User: The target is adenine phosphoribosyltransferase from Pasteurella multocida.

Target sequence: MNDKLALIKSSIKSIPNHPKEGIIFRDITSLLEVPAAFQTVVDLFVTRYKEKGITKVLGTESRGFIFGAPVALALNVPFVLVRKPGKLPRETISQTYQLEYGQDTLEIHTDAIHAQDKVLIIDDLLATGGTVEATVKLVQRLGGDVQDAAFVINLPDLGGEARLNALGIDAYTLVDFAGH

Starting binder: MKLSESAKEEFLEIIREFFEENGIDPDEADFKIYAWKNEDNGSYYVLAEVEDEDGNLYLIEYYVKA

Predicted starting complex, target first:
């Protein structure tokens, strides 16, 4: 386990003190350039969820698609898209959520989730939990059930894990970046 | 916590430098800014989550000693 998590974390290119002292740049998507790390992420999520009765995997645009689609394929269940407004071609519902600076909106097809669905939400990053909370609301408004969400990266100082736990959602995260 | 206007402008200048180095169009990029104070040592931590038009994610972390 620890070797797998270390592989994932080390695959994320990080440059401390660039361009100046006190700044850390992290290229989160550089993980995808390391096939062993990308495979390990997918394998860990599949192992975690393969026996939990998941009926659909949901990914949020765009990086939730990258990690969610392979997991949905491996679990042999449908993959459901949540996208920014105006991107989906069929009838949608929308959910707006607040950011520290502004707000954002997500959409899902009305025919994507049904009453018997147990949905796994997958994304790359858990920050404040606002995006995933909005996504949970979309699933619940369509009658589905969400008990689980999985993320590659957790920013624990931003409180997203506690926010999801308060909603009754078990957050599974692979690597942390603390504020220092 | 919300940043002061001067701190916000300083951090936005850092983000603009990042955009120039990486060829990111600021009008087509999406970003979220978070800030909080570390209660243990009084320092400030500021983080920008930046998604470019191709869907790449960058985290820009700015650590300020109190």

Model: All structures and binding outcomes here come from computation, and none is measured.

User: The first step edits the binder with A to M at position 35, S to Q at position 43 and N to S at position 56. Is binding predicted to improve?

Model: No, predicted binding is on a par, so the start remains the running best. Originally, A35 in the first strand makes a backbone hydrogen bond to target E100, S43 has no stable partner, and N56 grazes target T29 and R63. The variant cannot be placed reliably, which leaves the tie uncertain and unexplained.

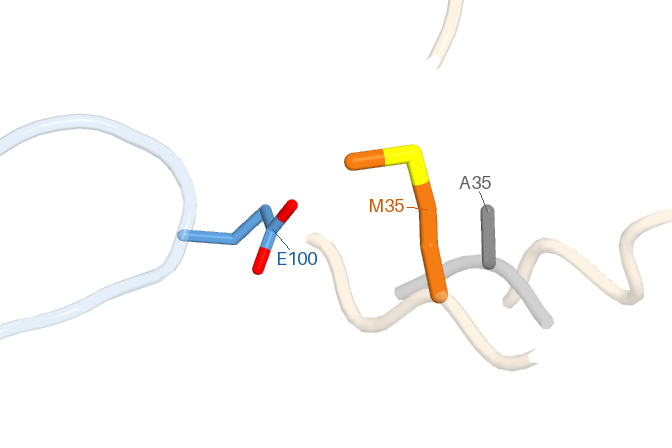
A to M at position 35 near target E100, with the old side chain gray, the new one orange and target residues blue. Dashes in these pictures mark polar contacts in a single prediction; the text counts only contacts that most of the models share.

User: Characterise the outcome of Y to W at position 58.

Model: Improved predicted binding, making this the running best. In the binder's third strand, Y58 rests against target D27, whereas W58 spans F25, R26 and D27. The larger ring probably covers more of this target strand. Nearby, the binder's helix gains contacts with target I15, H18 and F25.

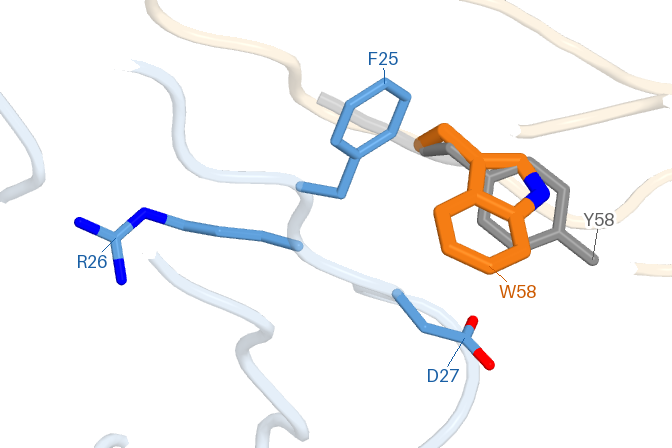
Y to W at position 58, with target F25, R26 and D27.

User: Estimate the effect of E to D at position 21, L to Y at position 57 and E to L at position 61.

Model: They likely impair binding greatly and are dropped. In the running best, the helix's E21 hydrogen-bonds to target H18. In the third strand, L57 pairs backbones with target I28 and nestles against R63 and L125, while E61 pairs with target I24 and forms a salt bridge to R26. The variant has no dependable placement. Shortening E21, crowding position 57 or removing E61's charge could each contribute.

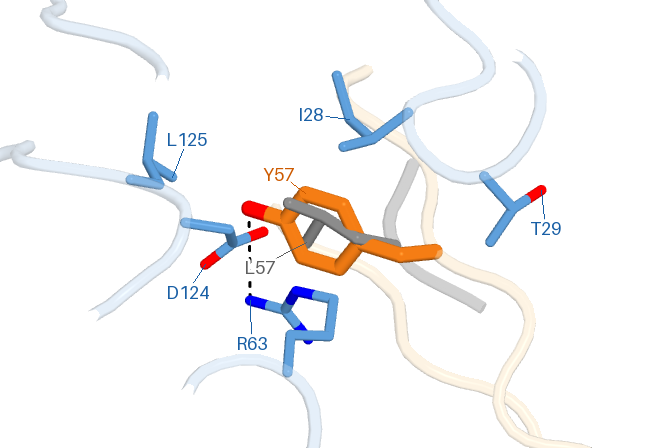
L to Y at position 57, with target I28, T29, R63, D124 and L125.

User: Do K to E at position 32 and Y to F at position 63 improve on the running best?

Model: No, predicted binding declines, and neither is kept. K32, in the first strand, hydrogen-bonds to target Y97 and touches L99. E32 loses both and sits near the similarly negative target D104. In the third strand, Y63 only skims target G22, while F63 pairs backbones with it and touches I24, G179 and H180. Repulsion and lost contacts may outweigh that gain, but neither edit is isolated.

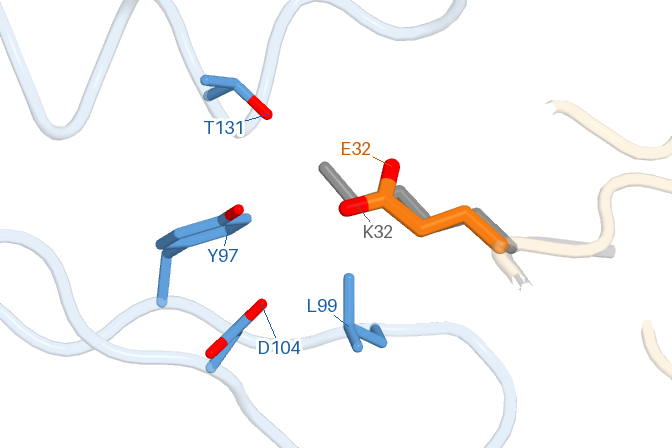
K to E at position 32, with target Y97, L99, D104 and T131.

User: How would you characterise I to A at position 60?

Model: Impaired binding is predicted, so I60 stays. This third-strand side chain touches target I23 and F25, while the small A60 reaches only F25. Binder L57 also loses its backbone hydrogen bond to target T29. Less hydrophobic contact may explain the decline in this setting.

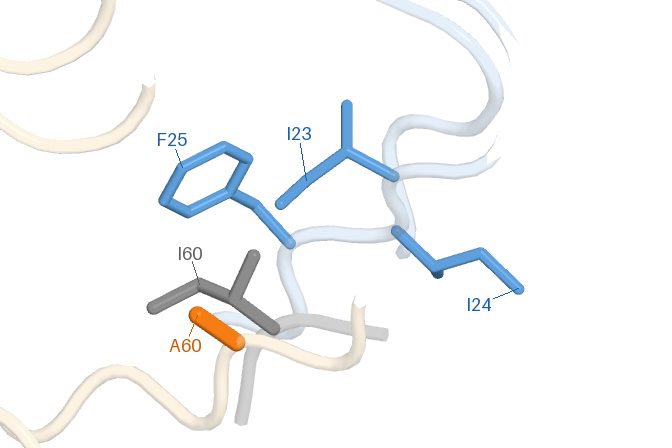
I to A at position 60, with target I23, I24 and F25.

User: What is your estimate for K to E at position 32, Y to V at position 34 and I to A at position 60 together?

Model: They likely improve binding, and all three enter the running best. E32 remains near target D104 but now forms a salt bridge with K84. In the same strand, Y34 lies against target T128 and L158, whereas V34 merely brushes T128. A60 again keeps only target F25, but binder F11 picks up I23.

Binder W36 leaves target D157 and L158, and binder K37 bonds to D157's backbone. The binder seems to settle differently, which may let it accommodate edits that lose in earlier steps. No single edit can take the credit.

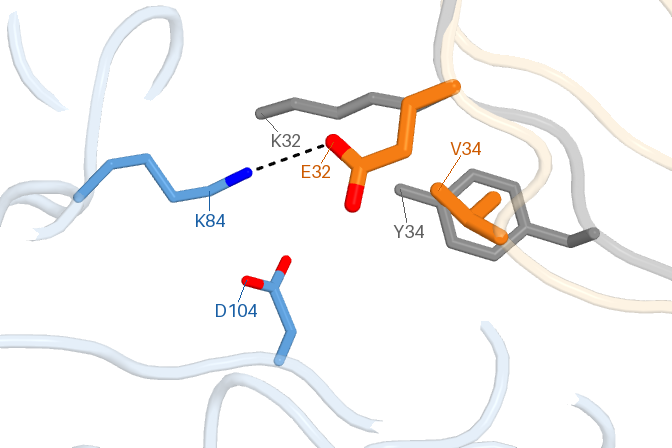
K to E at position 32 and Y to V at position 34, with target K84 and D104 and the old binder laid onto the new pose.

User: Is binding better with E to Y at position 10, L to W at position 59 and Y to N at position 63?

Model: No, computed binding declines, and the running best stands. The helix's E10 has a salt bridge to target K20 that neutral Y10 cannot make, though binder E17 gains one. In the third strand, L59 touches target I28 and L125, and W59 adds I12, R26, I153 and F177. N63 retains Y63's contacts with target G22 and H180. The extra contacts bring no net benefit, perhaps because the large ring crowds its site.

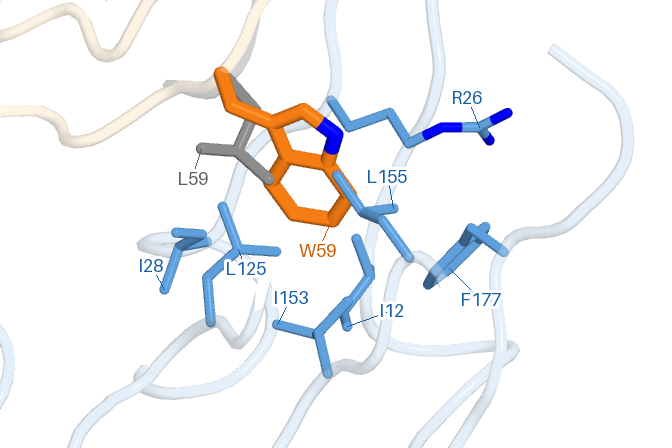
L to W at position 59, with target I12, R26, I28, L125, I153, L155 and F177.

User: Characterise E to W at position 17, F to L at position 18 and G to L at position 55.

Model: Severely impaired predicted binding, so all are discarded. In the running best's helix, E17 touches target P19, and F18 sits among target I15, H18, P19 and F25. G55, in the third strand, grazes target T29. No trustworthy pose emerges for the variant. Losing F18's ring is a plausible cause, though the added bulk elsewhere may matter too.

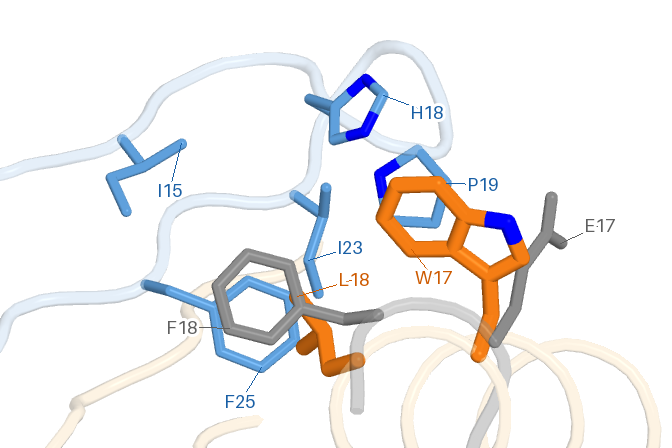
F to L at position 18 and E to W at position 17, laid onto the earlier design's pose, with target I15, H18, P19, I23 and F25.

User: Estimate whether F to Y at position 18 and E to S at position 49 improve, impair or maintain binding.

Model: They likely impair it greatly and are not kept. Y18 touches the same target residues as F18. In the second strand, E49 lies against target R63, near the negative D124. S49 hydrogen-bonds to R63, but binder V50 loses its backbone bond to that residue. The contacts hardly explain so large a drop. A hydroxyl in a mostly hydrophobic site, or lost negative charge beside R63, might be responsible.

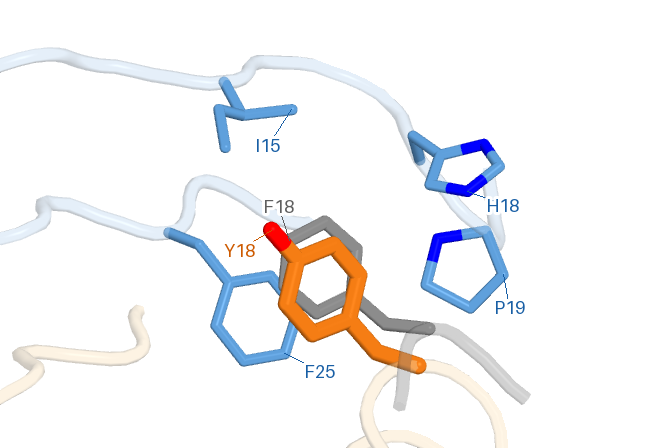
F to Y at position 18, with target I15, H18, P19 and F25.

User: Do K to F at position 2 and I to W at position 14 improve binding?

Model: No, modelled binding declines, so both are dropped. K2, in the binder's opening loop, leans on target Y101, while F2 only brushes E100. In the helix, W14 touches target P19, K20 and I23 as I14 does, but binder E10 loses its salt bridge to K20. The bulky ring may disturb this target loop.

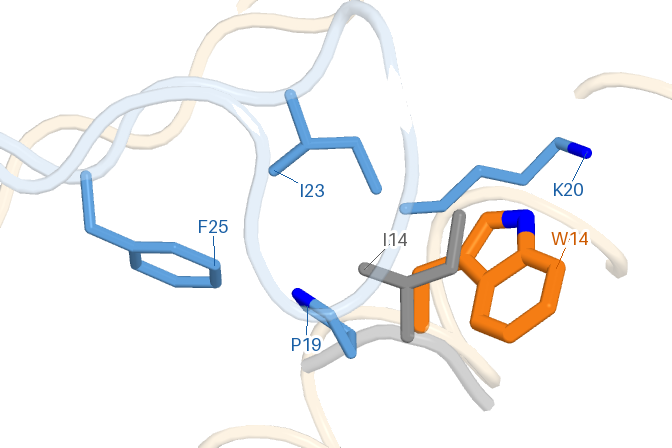
I to W at position 14, with target P19, K20, I23 and F25.

User: Characterise G to A at position 55.

Model: Essentially unchanged predicted binding, and G55 stays. Both residues make only glancing contact with target T29, so the added methyl group apparently has little to engage.

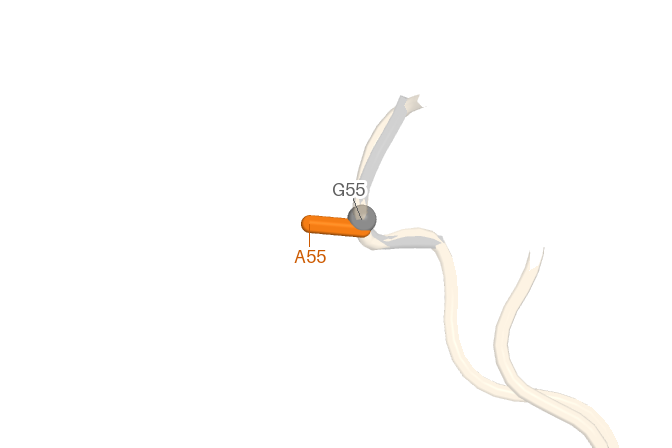
G to A at position 55, with no target residue near enough to draw.

User: What do you estimate for I to L at position 14 and V to I at position 50?

Model: They likely improve binding, and both join the running best. L14 keeps I14's contacts with target P19, K20 and I23. In the second strand, I50 keeps V50's backbone hydrogen bond to target R63. These unchanged contacts do not explain the gain. Leucine generally suits helices and isoleucine suits strands, so a steadier fold is possible, but the edits cannot be separated.

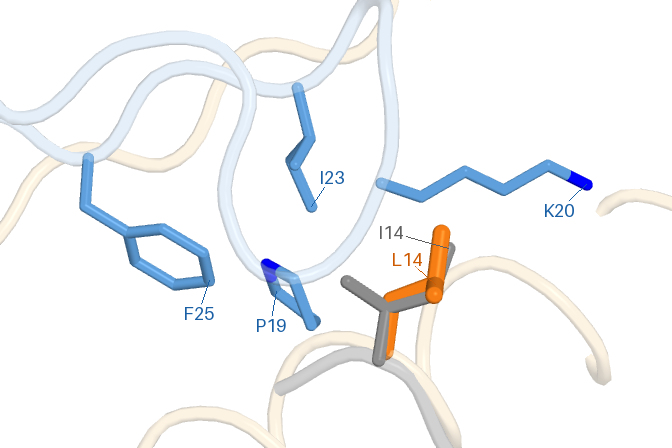
I to L at position 14, with target P19, K20, I23 and F25.

User: Does G to N at position 55 improve on the running best?

Model: No, predicted binding is on a par, and G55 remains. N55 also just skims target T29, and binder A35 gains a contact with target L158. As with alanine, the new side chain seems too peripheral to matter.

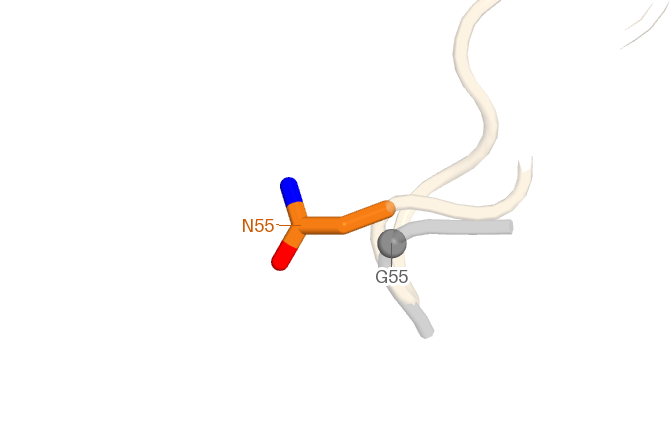
G to N at position 55, with no target residue near enough to draw.

User: How would you characterise L to E at position 59?

Model: Impaired predicted binding, so L59 is retained. E59 preserves the backbone pairing with target R26 and the contacts with I28 and L125, and it adds a salt bridge to R26. However, it puts a charge against hydrophobic side chains and near the negative target D124, which probably costs more than the bridge returns.

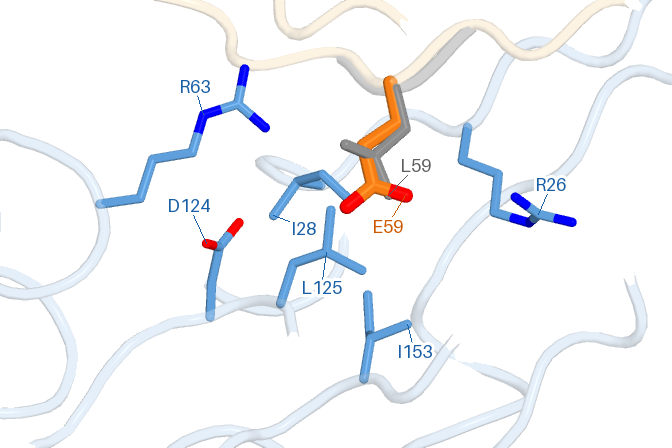
L to E at position 59, with target R26, I28, R63, D124, L125 and I153.

User: Estimate the effect of K to R at position 8, L to Y at position 14 and F to L at position 18.

Model: They likely impair binding greatly, and none is kept. All lie in the helix. K8 grazes target Y101, while R8 finds no stable partner. Y14 hydrogen-bonds to target K20 but gives up L14's contacts with P19 and I23. L18 keeps target P19 and F25 but loses I15 and H18. Together they appear to loosen the helix's hold on this region.

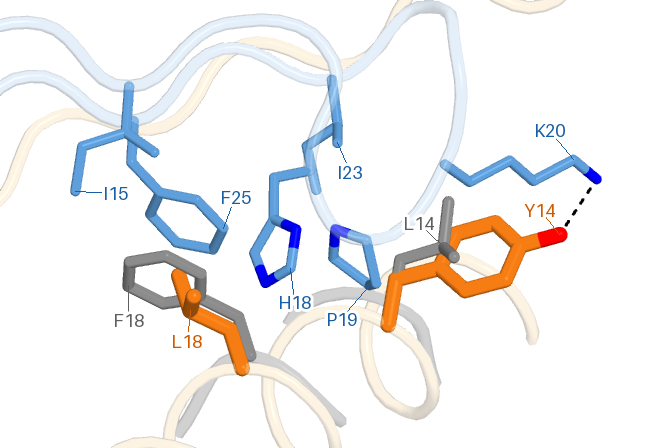
F to L at position 18 and L to Y at position 14, with target I15, H18, P19, K20, I23 and F25.

User: Which design is best overall, and what does this target want from a binder?

Model: The best comes from step 12. It carries L14, E32, V34, I50, W58 and A60, has a confidently modelled interface, and is predicted to bind far better than the start.

Final binder: MKLSESAKEEFLELIREFFEENGIDPDEADFEIVAWKNEDNGSYYVLAEIEDEDGNLWLAEYYVKA

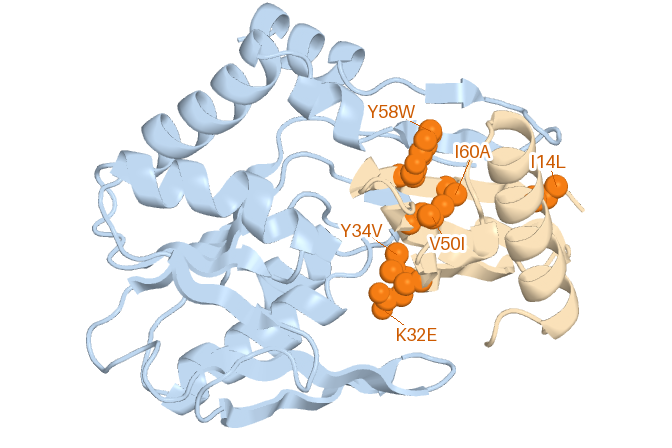
The final complex, with the target pale blue, the binder pale orange and side chains that differ from the start as orange spheres.

The predictions favor a binder strand, positions 57 to 63, that pairs backbones with target G22 to T29. Along it they favor tryptophan at 58 over target F25 and D27, and a medium hydrophobic residue at 59 against target I28 and L125. The best design also keeps L57 against target R63 and E61 bridging to R26.

In the helix, they favor an aliphatic residue at 14 against target P19, K20 and I23, and phenylalanine at 18 among target I15, H18, P19 and F25. Acidic binder residues accompany the target's positive ones: E10 with K20, E32 with K84 and E49 with R63. E32 and A60 are favored only in combination with V34, while position 55 tolerates small replacements.

The predictions argue against a negative charge at 59. They also disfavor large rings at 14 or 59 and replacing F18, though that evidence comes only from combined edits.